The target is a putative gamma-glutamylcyclotransferase from Deinococcus.

Target sequence: MTVPVAVPGIGPLTTVFVYGTLMPGERNAGVAARGGTFTAQPATLRGHRLLHLTPEAYPAVIPGIAQDFVLGHALTYTPADWHAALPFLDALEGTEETPPLYTREQVELDVEGGQLLPAWVYLYARADRLEQPGADAIASGDWREAPDRMRPRPSDR

Starting nanobody, numbered sequentially along the chain: EVQLVESGGGLVQPGGSLRLSCAASGSISSINIMAWYRQAPGKGRELVAGIIRGRSPMYADSVKGRFTISRDNAKNTLYLQMNSLRPEDTAVYYCAFFSKLEPHGDVEEYWGQGTLVTVSS

Predicted starting complex, target first:
């Protein structure tokens, strides 16, 4: 006799993994707070590769091999705050562009205590761009090592 | 740049209605998101309603069916019609405009000074 295993992440999911400009202290962190408040905790996304895009000055995360990982933060909202935040996050990440810049996908994160936490993540969707110069791996998985991540915002012009 | 001035706040009994206005001066051609936020005493600022260009208006669950956001492009004015007001709607209401979001681009944001709404019997 087998007992059904509960599948994490089937219910309402209000956690997003951020690993680039949306991280606390980075240039777009304010966008994450526009819909409401969240709690933040360090998290690791395994099985994925982190790249830095030059001259864009933002990261790309894509599926990788088991040893690959990305360091970031899990931002957890209440359901109401998530509903309000999601359109801002999707707009920043260009999910409705043609073709999309990023797609929002479901993953499991490693968090403190060895627990798995279901979350949304924005994965880079423009494979052709990654075949061009200026897509460089960040082996540490930590986008804060990118050399130009604090450049002036384009809208200042 | 863009300057925002809210008006229309005041004291109203529960069940009553108010219409908030947010008059914008300056060029709003780059603005993609127009929203109302509120901040109740001792609480953080929360989104109440928003318009993203090309999308249906969005609302916080606590105000759906009671509040309506709209705009008048000829007057550069954003409105919030608040019906069936409750004591928990008491807050300072802020208008906010945000530039078009380029994917991973910078965002310019503009805030008004706020208008107080008090709902009490």
């Amino acid at each position: 006799m087998t007992v059904p295993v509960a599948v994490p992440g089937i219910g309402p999911l209000t956690t997003v993994f951020v690993y680039g400009t949306l991280m606390p202290g980075e240039r777009n962190a304010g966008v994450a707070a526009r819909g409401g408040t969240f709690t933040a905790q360090p998290a690791t996304l395994r099985g994925h590769r982190l790249l830095h895009l030059t001259p864009e000055a933002y990261p790309a995360v894509i599926p990788g091999i088991a040893q690959d990982f990305v360091l970031g933060h899990a931002l957890t909202y209440t359901p109401a705050d998530w509903h309000a935040a999601l359109p801002f996050l999707d707009a920043l990440e260009g999910t409705e562009e043609t073709p999309p810049l990023y797609t929002r996908e479901q993953v499991e994160l490693d968090v403190e205590g060895g627990q798995l936490l279901p979350a949304w993540v924005y994965l880079y969707a423009r494979a052709d761009r990654l075949e061009q110069p200026g897509a460089d791996a960040i082996a540490s998985g930590d986008w804060r090592e990118a050399p130009d991540r604090m450049r002036p915002r384009p809208s200042d012009r | 740049e863009v300057q925002l001035v809210e008006s229309g706040g005041g004291l109203v009994q529960p069940g009553g209605s108010l219409r908030l206005s947010c008059a914008a001066s300056g060029s709003i051609s780059s603005i993609n998101i127009m929203a109302w936020y509120r901040q109740a005493p001792g609480k953080g600022r929360e989104l109440v309603a928003g318009i993203i260009r090309g999308r249906s208006p969005m609302y916080a669950d606590s105000v759906k069916g009671r509040f309506t956001i709209s705009r008048d492009n000829a007057k550069n004015t954003l409105y919030l019609q608040m019906n069936s007001l409750r004591p928990e709607d008491t807050a300072v209401y802020y208008c906010a405009f945000f530039s078009k979001l380029e994917p991973h681009g910078d965002v310019e944001e503009y805030w008004g000074q706020g208008t107080l709404v008090t709902v009490s019997s």

All structures and binding changes here are computed predictions, not lab measurements.

Round 1 makes H104F and D106L in the binder's CDR3, and the predicted hold on the target is about unchanged. H104 hydrogen-bonds to the target's T21 and E93, while D106 forms a salt bridge with its R153. The greasy replacements only graze the target, but the binder's backbone gains hydrogen bonds to the target's N28, which may compensate. Neither substitution is kept.

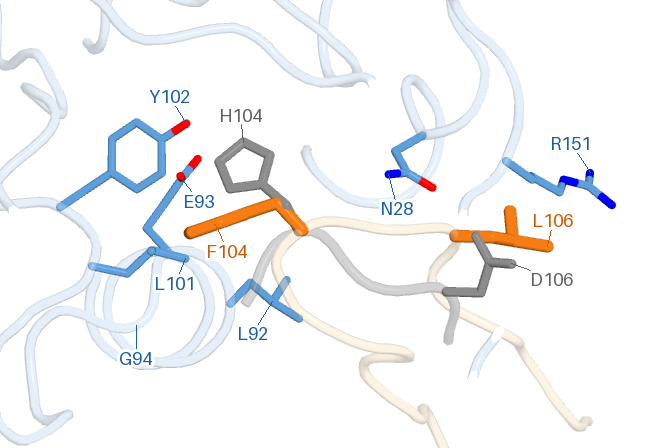
H104F and D106L near the target's N28, E93 and Y102, with old side chains gray, new ones orange and target residues blue. Only one of the repeated predictions is pictured each time, with dashes for its possible hydrogen bonds; the text counts only contacts that most of the models share.

Round 2 tries D106N, and the predicted outcome against the running best is a wash. Asparagine has aspartate's size without its charge: it gives up the salt bridge, still rests against the target's R153, and hydrogen-bonds to its R27 as the pose shifts. The charge seems dispensable at this stage, and the starting design stays.

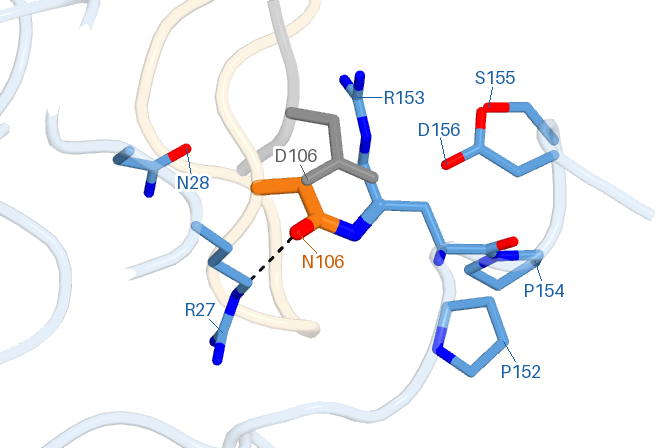
D106N with the target's R27, N28 and R153.

Round 3 pairs K100F with E108D in CDR3, and we'd expect binding to be far stronger than the running best's. K100 has no consistent contact, whereas phenylalanine settles against the target's V31, F88, A91 and L92, a hydrophobic helical surface well suited to an aromatic ring. E108 only brushes the target, while the shorter aspartate forms a salt bridge with its R153. Either change could contribute, and both carry forward.

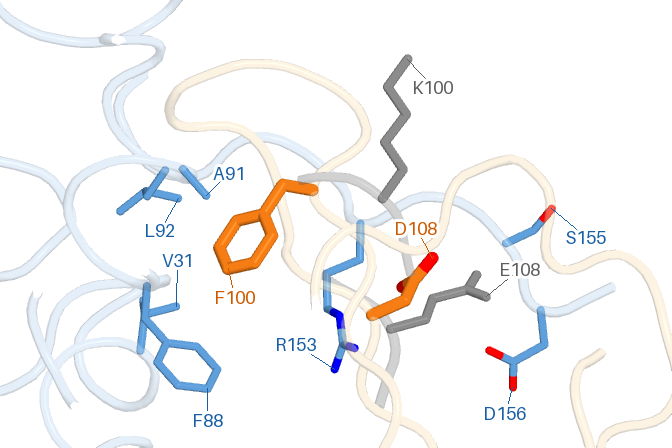
K100F and E108D with the target's V31, F88, A91, L92 and R153.

Round 4 brings M58I in CDR2, and affinity will probably increase. Methionine and isoleucine both lie against the target's A84, so the contacts don't explain the gain. A stiffer, branched side chain may simply cover this small hydrophobic spot with less motion to give up. I58 joins the running best.

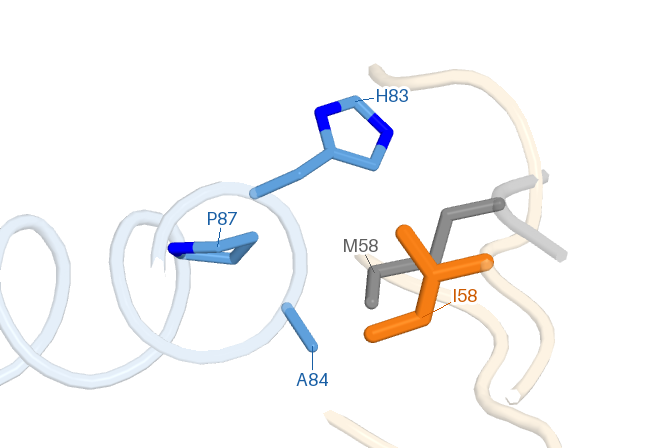
M58I beside the target's H83, A84 and P87.

In round 5 the binder takes on H104G, and its predicted engagement is enhanced. Histidine touches the target's Y58 and hydrogen-bonds to its E93 and Y102. Glycine loses all that, keeping only the backbone hydrogen bond to the target's L92. Perhaps burying a polar ring costs more than those contacts repay, or the loop settles more easily without it. G104 is kept.

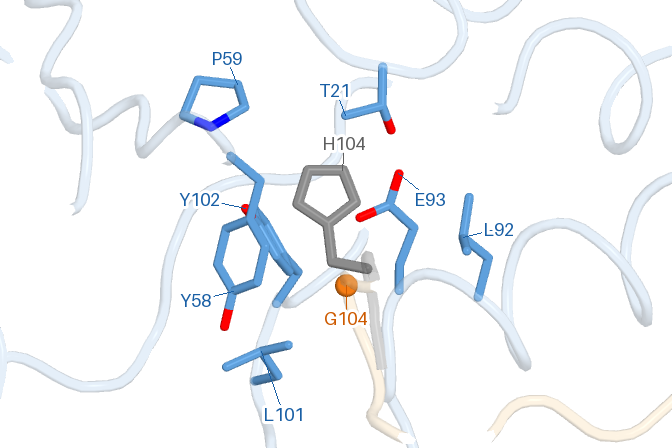
H104G with the target's Y58, L92, E93 and Y102.

With R55Y in CDR2 and F98I in CDR3, round 6 loosens the predicted hold sharply. R55 forms salt bridges with the target's D90 and E96, which neutral tyrosine trades for contact with its P87. F98 spans the target's R34 and F88, while the smaller isoleucine reaches only R34. The bridge from the binder's D108 to the target's R153 also goes. With the blame unresolved, both substitutions are dropped.

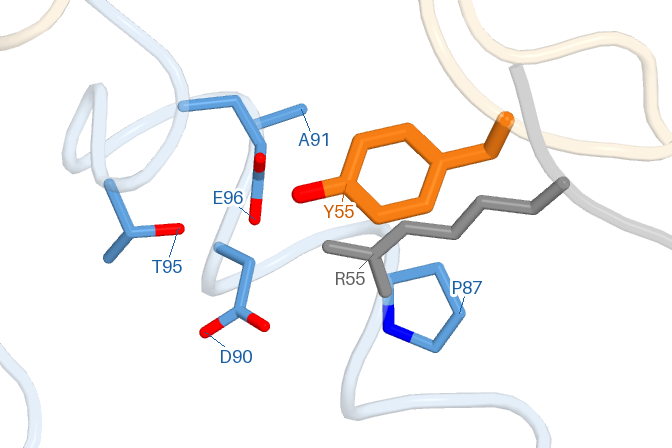
R55Y with the target's P87, D90 and E96.

Round 7 combines R55Y with D106P, and the predicted outcome is a large loss. Tyrosine now lies along the target's P87, D90 and E96 and hydrogen-bonds to D90, but cannot pair charges as arginine does. Proline stays against the target's R153 while giving up the salt bridge that D106 now makes with its R27. The D108 bridge disappears again, and the running best stands.

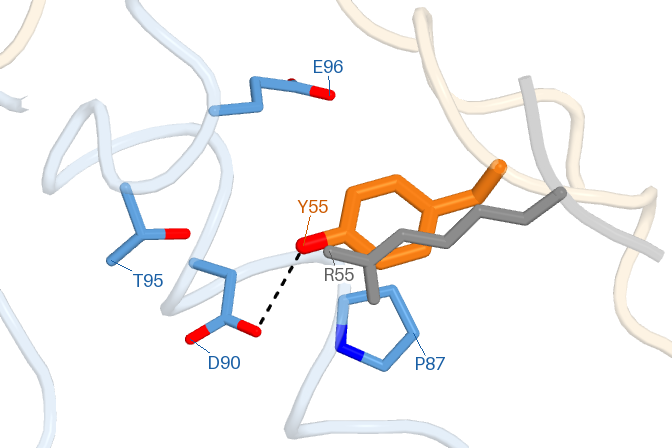
R55Y alongside the target's D90, T95 and E96.

For round 8's variant, D106P alone, we'd expect much weaker binding than the running best's. Proline merely skims the target's R27 and N28, and both D106 and D108 lose their salt bridges. Leucine and asparagine were tolerated here in the starting design, so charge may not be the whole story. Proline's rigid backbone could distort the loop, or the acid could matter more in the remodelled CDR3. D106 stays.

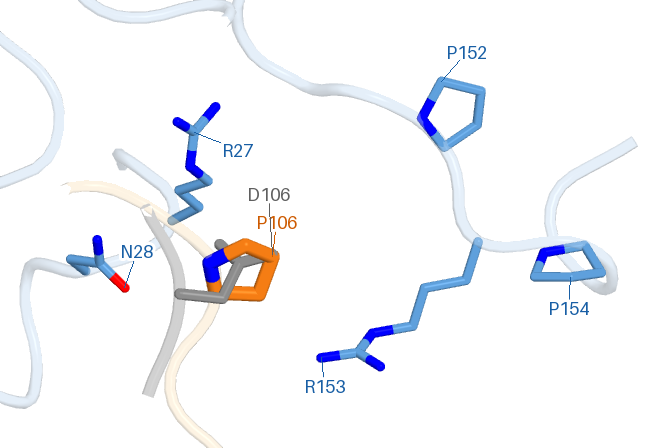
D106P near the target's R27, N28 and R153.

Round 9 joins R55Y to G105D in CDR3, and affinity will probably fall steeply. Tyrosine touches the target's P87 and E96, again without arginine's salt bridges. D105 preserves glycine's backbone hydrogen bond to the target's N28, but its side chain adds no contact. It may restrict a turn that needs glycine's flexibility, though this pairing can't establish that. Neither is kept.

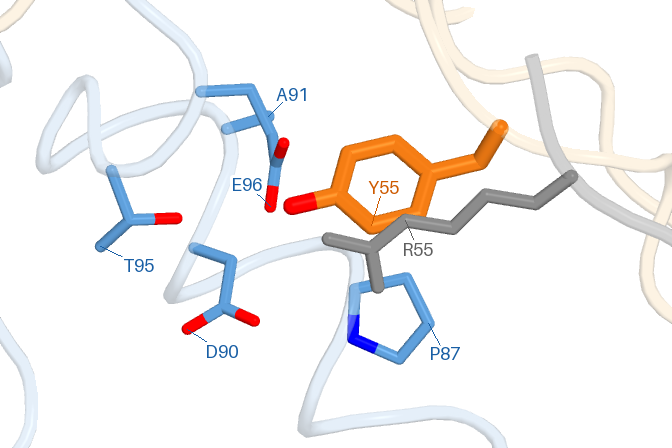
R55Y among the target's P87, D90, A91 and E96.

If the binder takes on L101E in CDR3, as in round 10, its engagement will likely be badly impaired. Neither leucine nor glutamate makes lasting contact with the target, so the effect looks indirect. The binder's D108 loses its bridge to the target's R153, hinting that another acid in this already acidic loop disturbs its shape. Leucine remains.

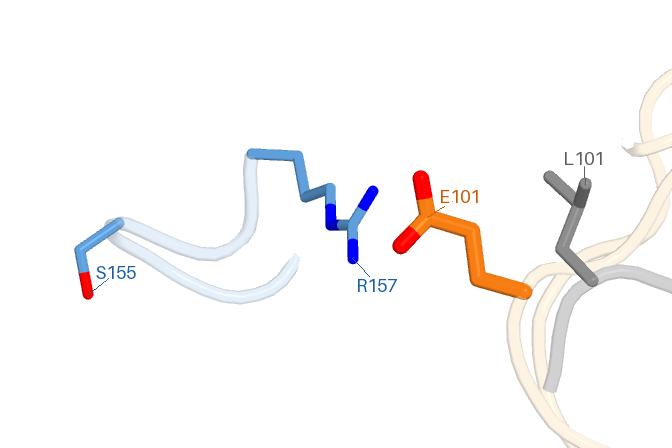
L101E with the target's S155 and R157.

With S99Y and E102Q in CDR3, round 11 tightens the predicted hold. Position 99 has no regular target contact before or after, and Q102 only just reaches the target's E97, where removing a negative charge may ease repulsion. The loop's contacts also rearrange: G104's backbone bonds to E97, G105 takes over the backbone bond to the target's L92, and D106 meets its R151. The credit can't be divided, and both substitutions enter the running best.

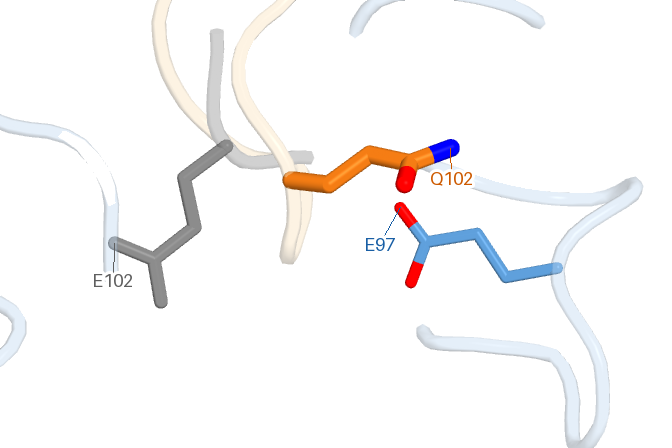
E102Q beside the target's E97.

Round 12 tests R55Y by itself, and the predicted outcome is a loss. Arginine rests on the target's P87 and bridges its D90 and E96, while tyrosine manages just a hydrogen bond to E96. The binder's F100 also slips off the target's F88. This isolates a cost for R55Y, suggesting that the acidic patch prefers a positive partner, though the partner substitutions may have deepened the earlier losses. R55 stays.

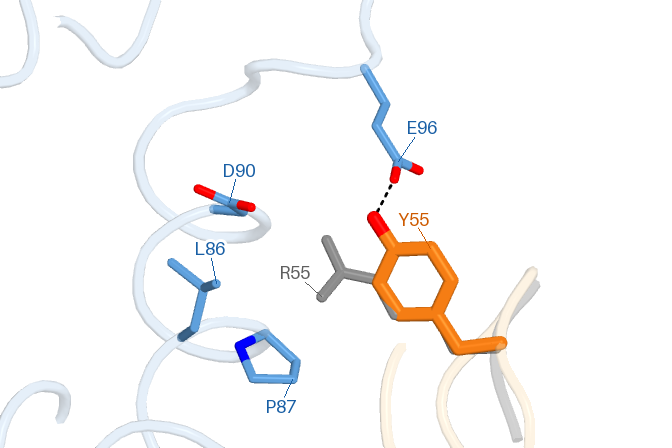
R55Y with the target's L86, P87, D90 and E96.

For round 13's variant, I52M in CDR2 plus F100L, we'd expect binding far weaker than the running best's. Methionine keeps isoleucine's contact with the target's P87. Leucine retains phenylalanine's contacts with the target's F88 and A91 but misses L92, and the pose shifts. A smaller side chain underfilling that surface is a plausible cause, although I52M can't be cleared. Both are discarded.

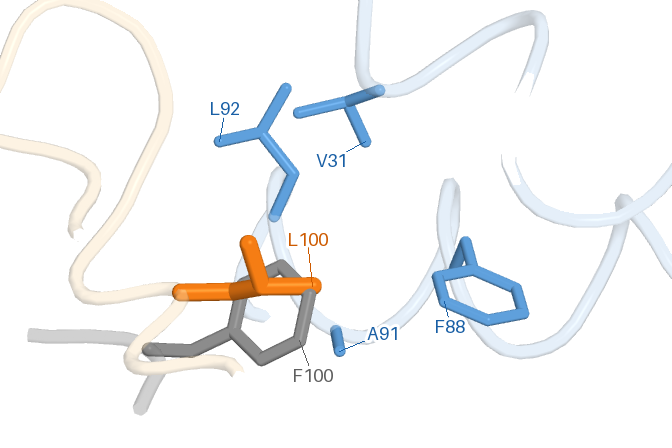
F100L with the target's V31, F88, A91 and L92.

Round 14 tries G104I, and affinity will probably stay put. Glycine's backbone bond to the target's E97 goes, and isoleucine makes only glancing contact with its R27, E56 and Y58. Meanwhile the binder's Q102 gains hydrogen bonds to the backbone of the target's A91 and L92, perhaps balancing the loss. Small size alone therefore seems not to explain glycine's earlier gain. The running best keeps G104.

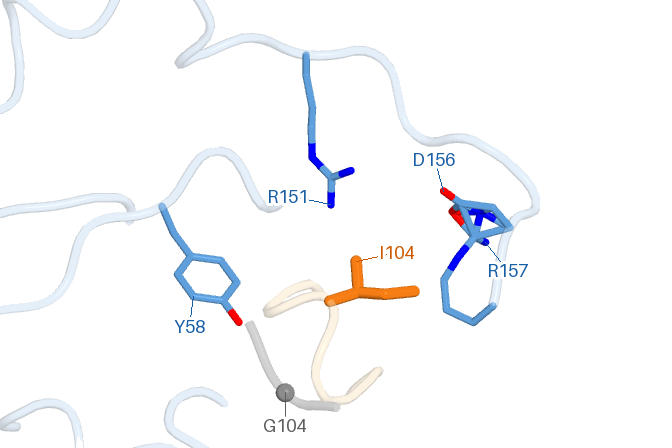
G104I near the target's Y58 and R151, with the old binder laid onto the new pose.

In round 15 the binder takes on D108E, restoring the original residue, and its engagement will likely be preserved. By now aspartate only brushes the target's R151, and glutamate finds no stable partner. The acid's length seems unimportant here, which points toward K100F as the main source of round 3's gain, though the loop has changed since. D108 stays.

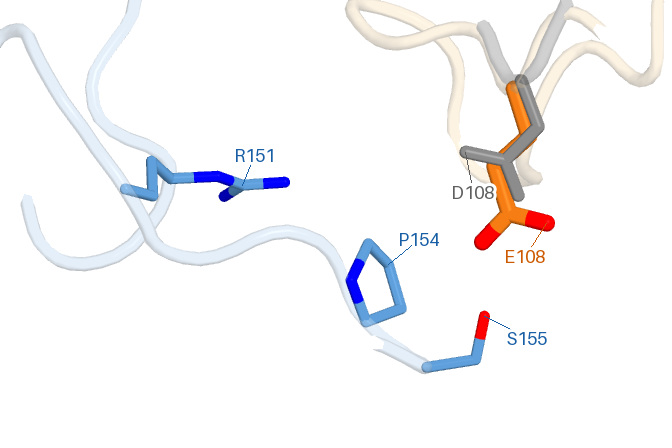
D108E with the target's R151, P154 and S155.

With E109W in CDR3, round 16 loosens the predicted hold greatly. Glutamate both lies against the target's R34 and forms a salt bridge with it. Tryptophan keeps the touch without the charge pairing, and the pose shifts, separating the binder's I58 from the target's A84 and its F100 from the target's F88. Lost charge and added bulk may both be responsible, and E109 is retained.

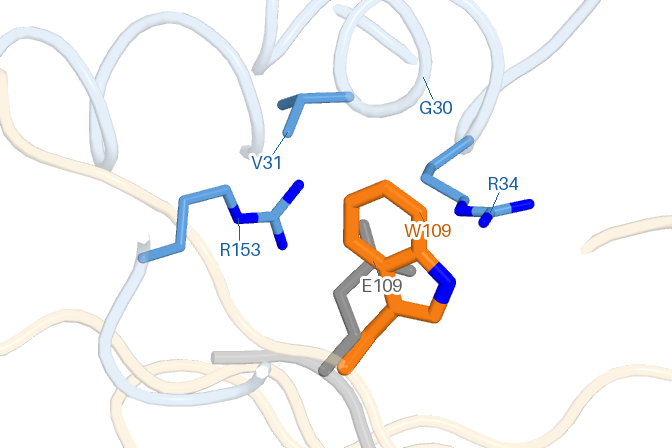
E109W with the target's V31, R34 and R153.

The best design overall is round 11's, carrying M58I, S99Y, K100F, E102Q, H104G and E108D. It is predicted to bind far better than the start, with a confidently modelled interface.

Final sequence: EVQLVESGGGLVQPGGSLRLSCAASGSISSINIMAWYRQAPGKGRELVAGIIRGRSPIYADSVKGRFTISRDNAKNTLYLQMNSLRPEDTAVYYCAFFYFLQPGGDVDEYWGQGTLVTVSS

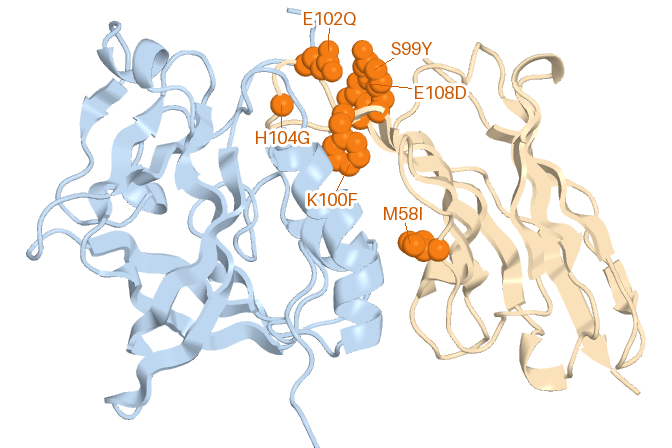
The final complex, with the target pale blue, the binder pale orange and side chains that differ from the start as orange spheres.

The predictions favor a binder that covers the target's hydrophobic surface from A84 to L92. That means an aromatic ring at binder position 100 against F88, A91 and L92, supported by F98, and branched hydrophobic side chains at 33, 52 and 58 against F88, P87 and A84.

Around that core, they favor matched charges: the binder's R55 for the target's D90 and E96, D106 for its R27 and R151, and E109 for its R34, which the binder's Y37, F98 and W111 also contact. The CDR3 tip works through backbone hydrogen bonds to the target's N28, L92 and E97. Glycine or isoleucine serves at 104, either acid serves at 108, and Y99 with Q102 is favored as a pair.

The substitutions predicted to hurt on their own are R55Y, L101E, D106P and E109W. F98I, G105D, I52M and F100L also deserve caution, though each appears only in a losing pair.